# Fitting a nanobody to the helices of a sigma factor

How can one binder suit a helical surface where charged and greasy side chains lie close together? Covering nonpolar groups frees water, but burying a polar group without a partner carries a cost. That is the problem posed by this target, a Micromonospora sigma factor, or possibly one domain of it.

Target sequence: MDEDERARLAEFVGSRTPALMRVAYLLTGDRNAAEDLFQSALARTIPKWETIRHADPEGYLRVVMYREQISWWRRLHGGSATDAAPR

Starting nanobody: QVQLVESGGGLVQAGGSLRLSCAASGRTINLYFMAWFRQAPGKEREFVAAVGIAGITDYADSVKGRFTISRDNAKNTVFLQMNSLKPEDTAVYYCAADRGATRRRTESAYDYWGQGTQVTVSS

Here is the predicted structure of the unmutated complex.
């Protein structure tokens, strides 16, 4: 990722953190867990940023957060999930 | 790569205050979980404080109520305000950064480190 793309990602995060944190809080019910979920989703998004920034990066992040939280919930209840395990 | 440079250390009397700064370059810190650690002579590096990308903070028990971590993303800088300083706060203070989802208090959780700034508190 070149410097221009890093700057665009940083600008996106700076402007959209309040909205994305609200989504993360609705999913987790806890501020600390919400920040962890958001940061985890962001870390997964960075390798794909050049592709997704031209479409809907906020929507992509919401889906990633949603999938990660559901996967954690399934694991807590011992279900067999086809989703990748978070680390 | 993110590069971290600490400043603001020095000699201060017990009960005094210092404000440390950690200037980041190469990348914006709003993508990073930021922390301060410290290391006294002959001791292991220990956790002091951390702040996440949404501004949620965590503190070691020994500094709660006396130290405040903050971030200023516009200046690409993290601060540690240290009040009511004690001789046992004497150490080299290090700024650290991690892009993963972590509130971890262990140094192995952090990929990027500054060179440190010395804080000496005299009695």
């Amino acid at each position: 990722m070149d410097e221009d793309e890093r700057a665009r990602l940083a600008e996106f995060v700076g402007s959209r953190t309040p909205a994305l944190m609200r989504v993360a809080y609705l999913l987790t019910g806890d501020r600390n867990a919400a920040e962890d979920l958001f940061q985890s989703a962001l870390a997964r998004t960075i390798p794909k940023w050049e592709t997704i920034r031209h479409a809907d990066p906020e929507g992509y992040l919401r889906v990633v957060m949603y999938r990660e939280q559901i996967s954690w919930w399934r694991r807590l209840h011992g279900g067999s999930a086809t989703d990748a395990a978070p680390r | 790569q993110v590069q971290l440079v600490e400043s603001g250390g020095g000699l201060v009397q017990a009960g005094g205050s210092l404000r440390l700064s950690c200037a980041a370059s190469g990348r914006t810190i709003n993508l990073y979980f930021m922390a301060w650690f410290r290391q006294a002579p002959g001791k292991e590096r220990e956790f002091v404080a951390a702040v996440g990308i949404a501004g949620i903070t965590d503190y070691a028990d020994s500094v709660k109520g006396r130290f405040t971590i903050s971030r200023d993303n516009a200046k690409n800088t993290v601060f540690l305000q240290m009040n009511s300083l004690k001789p046992e706060d004497t150490a080299v203070y290090y700024c650290a950064a991690d892009r993963g989802a972590t509130r971890r208090r262990t140094e192995s959780a952090y990929d990027y480190w500054g060179q440190g700034t010395q804080v000496t508190v005299s009695s």

Every structure and binding effect here is computed, not measured. Residues are numbered sequentially along each chain, without an antibody scheme. Replacements are always in the binder, and each candidate is compared with the parent, the best design so far.

## Arginine 27 to tyrosine, threonine 28 to isoleucine, leucine 31 to methionine, glycine 52 to tyrosine

Do these replacements make the binder less effective? Yes, it is predicted to be less effective. In the parent, Arg27, Thr28 and Leu31 of CDR1 rest on target Arg6, Ala10 and Leu9/Val13, respectively, while Gly52 of CDR2 grazes target Glu35. The candidate has no reliable pose, so the cause is unclear.

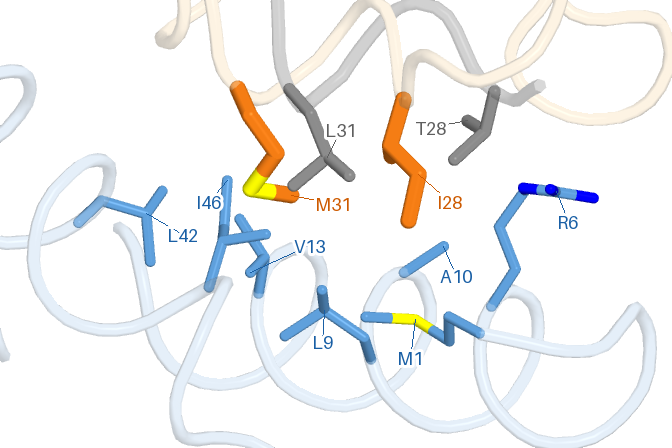
Leucine 31 to methionine and threonine 28 to isoleucine near target Arg6, Leu9 and Ala10, with old side chains gray, new ones orange and target residues blue. The close-ups each come from a single predicted structure, whose polar contacts are dashed; the description keeps to bonds found in a majority of the models.

## Asparagine 30 to isoleucine

Does predicted binding go down? No, it goes up. Asn30 touches target Ala10 and hydrogen-bonds to its backbone; isoleucine gives up that bond but lies against both Leu9 and Ala10. Binder Arg27 also leaves the like-charged target Arg6. A nonpolar side chain seems to suit this greasy patch, and the candidate becomes the parent.

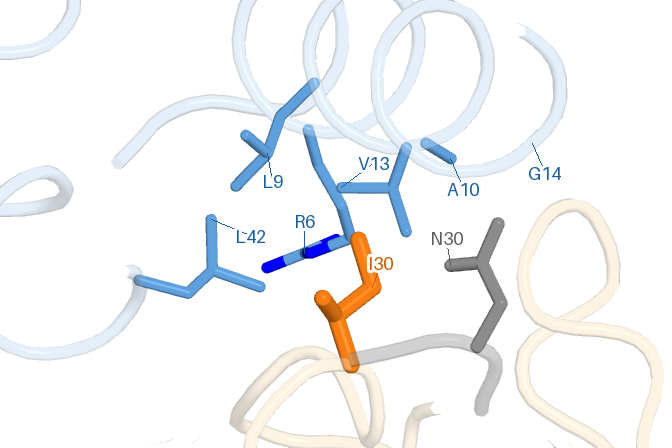
Asparagine 30 to isoleucine beside target Leu9, Ala10 and Val13.

## Threonine 28 to serine, leucine 31 to phenylalanine, glycine 52 to lysine, glycine 100 to lysine

Is modelled binding stronger or weaker? Much weaker. The parent's Thr28 meets target Arg6, and its Leu31 sits against target Leu42, Ala43 and Ile46. Both glycines make little contact, yet lysines may not fit there. Without a dependable pose, that remains a guess.

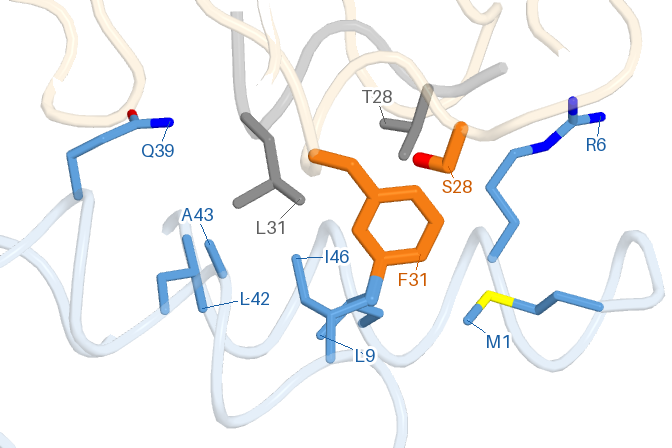
Leucine 31 to phenylalanine and threonine 28 to serine near target Arg6, Leu42 and Ile46.

## Phenylalanine 33 to serine, isoleucine 56 to valine, arginine 99 to serine, alanine 101 to leucine

Is this set harmful or helpful to the complex? Very helpful, the prediction says, and all four are kept. The pose shifts. In CDR3, Ala101 only skims the target, whereas Leu101 covers target Gln39, Leu42 and Ala43 and makes a backbone hydrogen bond with Gln39, a bond that position 99 loses.

Ser33 gives up phenylalanine's packing on target Glu35 and Gln39. Val56 retains target Arg31 and Glu35, adding Asn32 and a backbone bond to Glu35, and binder Arg27 gains a salt bridge with target Glu3. Better nonpolar cover may contribute, but the credit cannot be divided.

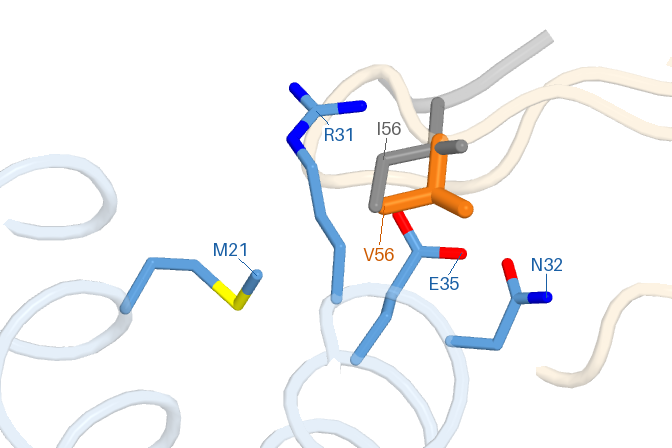
Isoleucine 56 to valine beside target Arg31, Asn32 and Glu35.

## Arginine 27 to asparagine, threonine 102 to isoleucine

Is this candidate expected to bind more tightly than the parent? No, more weakly. Asn27 loses the salt bridge to target Glu3 and only brushes Arg6, while position 102 grazes target Gln39 either way. Losing a contact without compensation may explain the decline.

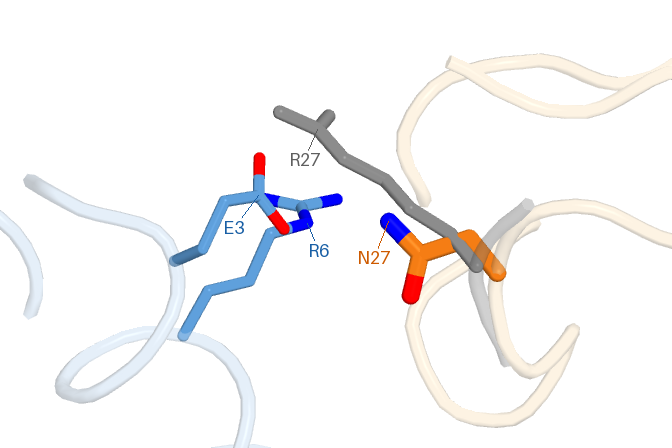
Arginine 27 to asparagine near target Glu3 and Arg6.

## Arginine 27 to asparagine, valine 56 to glutamate

What does this pair do to predicted affinity? It reduces it sharply, and no trustworthy pose emerges. Besides removing the arginine that pairs with target Glu3, it puts an acid where valine touches target Glu35. Charge repulsion is a plausible added penalty.

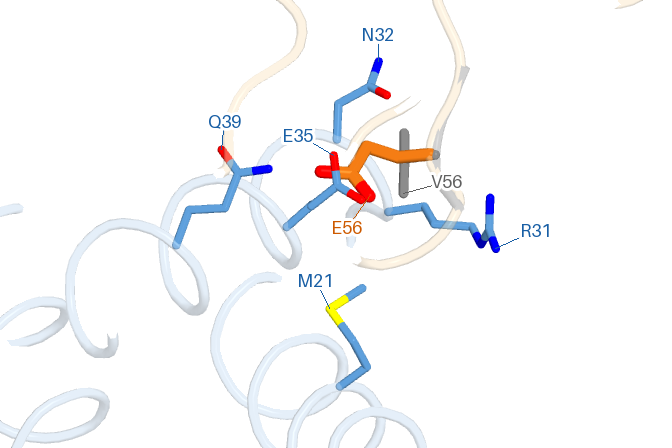
Valine 56 to glutamate, laid onto the parent's pose near target Arg31 and Glu35.

## Arginine 27 to isoleucine, threonine 28 to tyrosine

Does this pair render the binder less effective? No, it is modelled as more effective, and both replacements carry forward. Ile27 has no lasting contact. However, where threonine merely grazes target Ala10, Tyr28 lies along Glu3, Arg6, Ala7 and Ala10 and hydrogen-bonds to Glu3. A broad ring with a polar tip suits such a mixed surface and probably offsets the lost salt bridge.

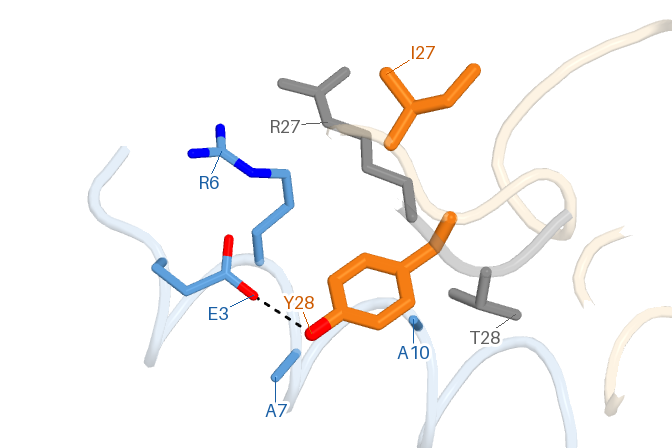
Threonine 28 to tyrosine and arginine 27 to isoleucine beside target Glu3, Arg6, Ala7 and Ala10.

## Tyrosine 28 to aspartate, leucine 31 to methionine, glycine 52 to lysine, glycine 100 to isoleucine

Does computed binding fall? Yes, steeply, and the pose is uncertain. Aspartate removes the ring and could repel target Glu3. Methionine replaces a leucine now resting on target Leu9, Ala10 and Val13, and both glycines gain bulk close to the target. Any of these could be responsible.

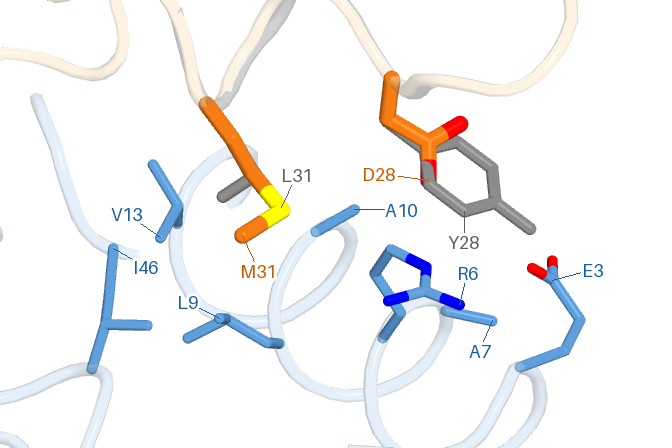
Tyrosine 28 to aspartate and leucine 31 to methionine, laid onto the parent's pose near target Glu3, Leu9 and Val13.

## Tyrosine 28 to threonine, valine 56 to glycine

Which word fits the predicted binding, stronger or weaker? Weaker, by a wide margin. Thr28 keeps only a glancing touch on target Ala10. Gly56 preserves the backbone bond to target Glu35 but loses valine's packing, and binder Arg103 loses its salt bridge to Glu35. Both smaller residues apparently leave useful surface uncovered.

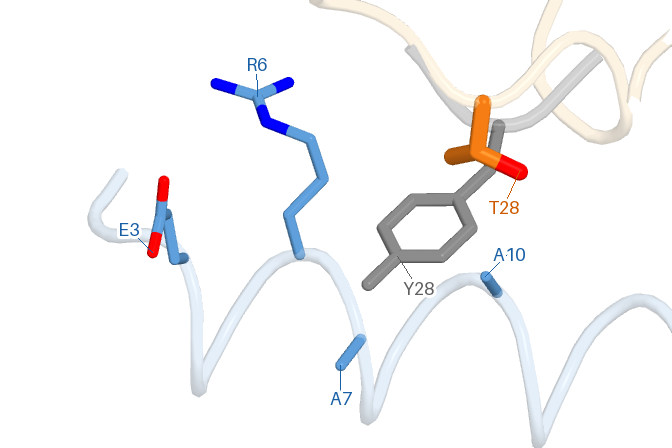
Tyrosine 28 to threonine near target Glu3, Arg6, Ala7 and Ala10.

## Leucine 101 to histidine

Does this replacement harm or help the modelled complex? It harms it. Histidine keeps the backbone bond to target Gln39 but loses the packing on Gln39, Leu42 and Ala43. Binder Thr102 gains hydrogen bonds while Ser33 and Ile53 lose theirs to Gln39. This lone change suggests that a nonpolar side chain fits here better than a polar ring.

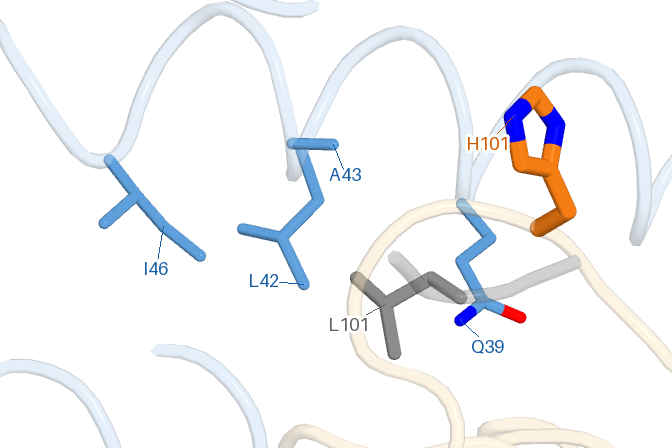
Leucine 101 to histidine beside target Gln39, Leu42 and Ala43.

## Isoleucine 30 to alanine, serine 33 to phenylalanine, alanine 54 to leucine, glycine 55 to asparagine

Is tighter binding predicted? No, far weaker binding. Leu54 reaches more of the target, including Thr17, Leu20 and Phe38, but loses a backbone bond to target Arg31. Ala30 lets go of target Val13 and Gly14, Phe33 loses serine's hydrogen bond to Gln39, and Asn55 loses glycine's backbone bond to Glu35. The extra packing seems unable to repay these losses.

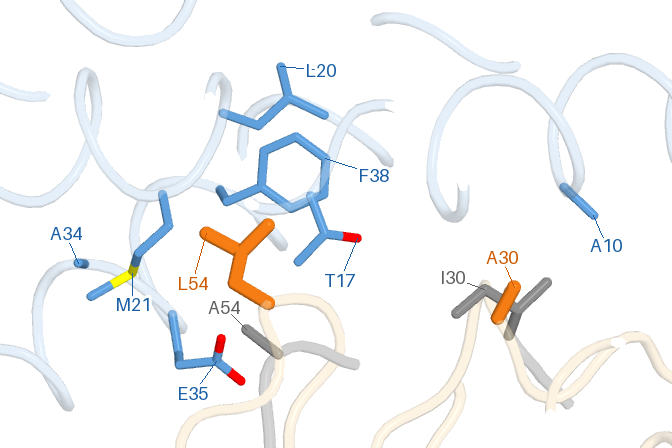
Alanine 54 to leucine and isoleucine 30 to alanine near target Ala10, Thr17, Met21 and Phe38.

## Isoleucine 27 to arginine, tyrosine 28 to threonine, aspartate 98 to asparagine, leucine 101 to alanine

What happens to expected affinity? It drops greatly. Positions 27 and 98 have no stable contact before or after. Thr28 only brushes target Arg6, and Ala101 still touches target Gln39 but loses the backbone bond, along with Leu42 and Ala43. Shrinking these two anchors is the likely cause.

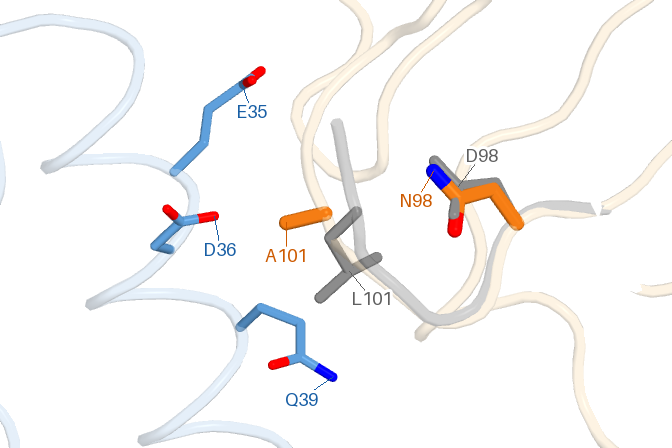
Leucine 101 to alanine and aspartate 98 to asparagine, with the parent laid onto the new pose near target Asp36 and Gln39.

## Tyrosine 28 to histidine, leucine 31 to tyrosine

Is the binder less effective with these replacements? Yes, much less, according to the prediction. His28 retains most of tyrosine's contacts, including the hydrogen bond to target Glu3, and Tyr31 meets the same residues as leucine. Elsewhere, binder Ser33 and Leu101 loosen their hold on target Gln39. The local contacts do not explain so large a drop.

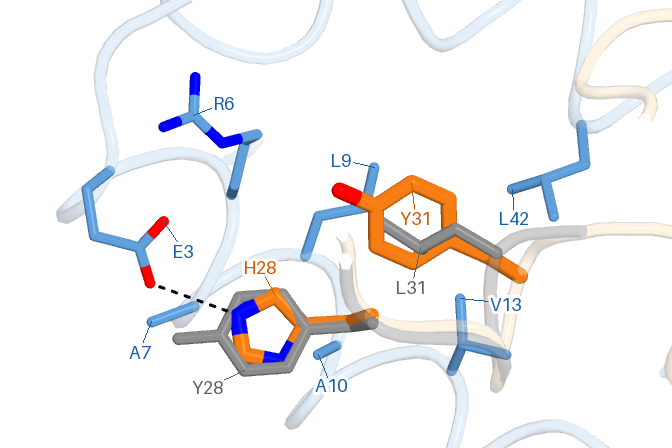
Tyrosine 28 to histidine and leucine 31 to tyrosine beside target Glu3, Leu9 and Val13.

## Tyrosine 28 to methionine, leucine 31 to phenylalanine, glycine 55 to phenylalanine, valine 56 to histidine

Does modelled binding decline? Yes, greatly. The binder shifts, with Phe31 turning toward target Leu42 and Ile46. Met28 holds only target Arg6, and both Phe55 and His56 lose their backbone bonds to target Glu35. The bulkier residues may unseat CDR2, despite new bonds from CDR3 to target Gln39.

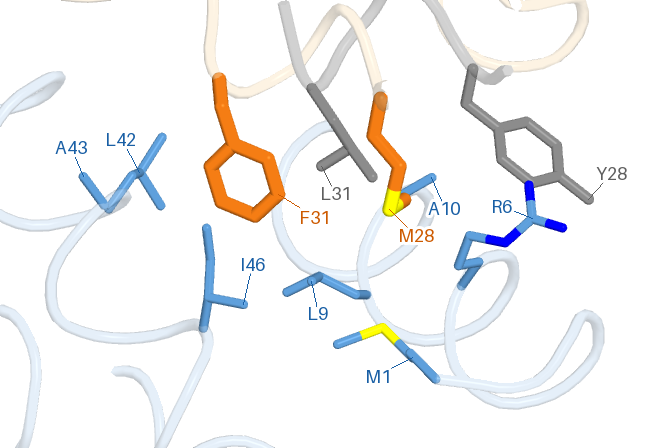
Leucine 31 to phenylalanine and tyrosine 28 to methionine near target Arg6, Leu9, Leu42 and Ile46.

## Isoleucine 53 to arginine, valine 56 to histidine

Is predicted binding stronger or weaker? Far weaker, with no credible pose. The parent's Ile53 nestles against target Phe38 and Gln39, where a long charged side chain may be hard to bury. Histidine could also disturb the fit that valine makes with target Arg31, Asn32 and Glu35.

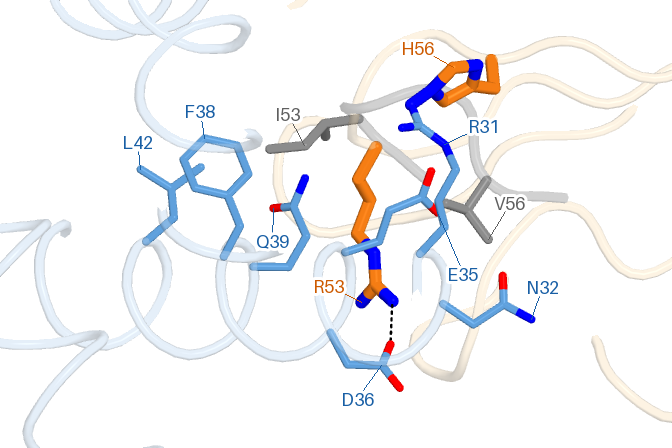
Isoleucine 53 to arginine and valine 56 to histidine near target Arg31, Glu35 and Phe38.

## Tyrosine 28 to arginine, leucine 31 to glycine, serine 33 to asparagine, arginine 103 to tyrosine

Is this combination harmful or helpful? It is computed to be very harmful. It removes the parent's ring at 28 and leucine packing at 31, alters the serine bonded to target Gln39, and takes away the charge that pairs with target Glu35 and Asp36. With no reliable pose, these effects cannot be separated.

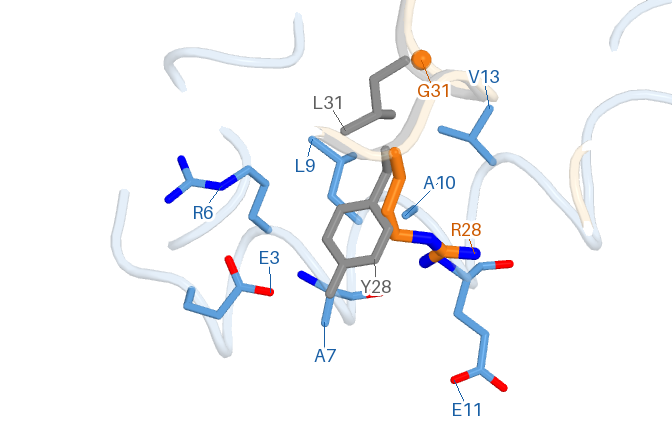
Tyrosine 28 to arginine and leucine 31 to glycine, laid onto the parent's pose near target Arg6, Leu9 and Val13.

## Tyrosine 28 to tryptophan, isoleucine 53 to leucine, glycine 100 to isoleucine, arginine 103 to phenylalanine

Should this candidate bind more tightly than the parent? No, its predicted binding is much weaker. Leu53 preserves isoleucine's contacts, and position 100 still just grazes target Ala43. However, Trp28 loses target Glu3, and Phe103 forfeits the salt bridges to target Glu35 and Asp36. Leaving those acids without their partners probably contributes.

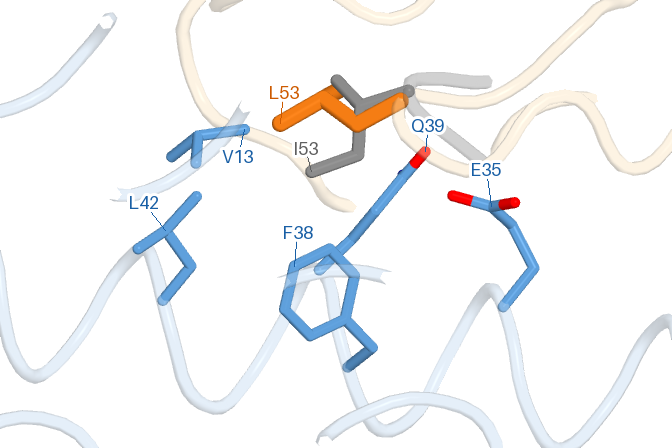
Isoleucine 53 to leucine beside target Glu35, Phe38 and Gln39.

## What the target wants from a binder

The best design is the parent established by arginine 27 to isoleucine and threonine 28 to tyrosine. It also carries Ile30, Ser33, Val56, Ser99 and Leu101. It is predicted to bind far better than the start, with a confidently modelled interface.

Final nanobody: QVQLVESGGGLVQAGGSLRLSCAASGIYIILYSMAWFRQAPGKEREFVAAVGIAGVTDYADSVKGRFTISRDNAKNTVFLQMNSLKPEDTAVYYCAADSGLTRRRTESAYDYWGQGTQVTVSS

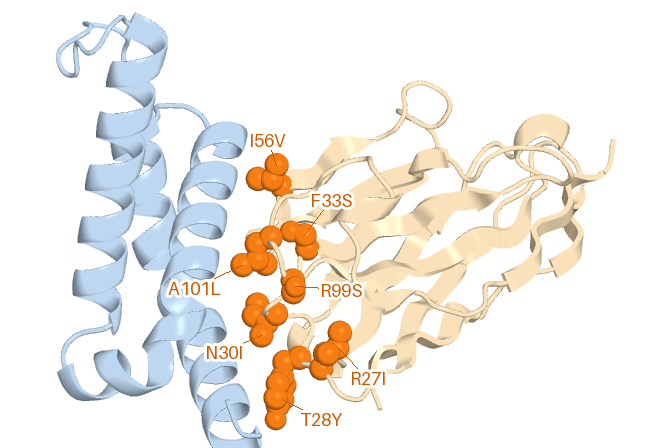
The final complex, with the target pale blue, the binder pale orange and side chains that differ from the start as orange spheres.

In CDR1, the predictions favor tyrosine at 28, covering the target helix while bonding to Glu3, and aliphatic residues at 30 and 31 against target Leu9, Ala10 and Val13. A small serine at 33 bonds to target Gln39. In CDR2, they favor isoleucine at 53 against target Phe38, then compact Ala54, Gly55 and Val56, whose backbones bond to target Glu35. In CDR3, they favor leucine at 101 over target Leu42 and Ala43, and a positive charge at 103 for target Glu35 and Asp36.

They argue against shrinking the anchors at 28 and 101, a polar ring at 101, bulk at 52 or 55, and charge at 53 or 56. Only the preferences at 30 and 101 rest on single replacements; the others are inferred from contacts and grouped changes.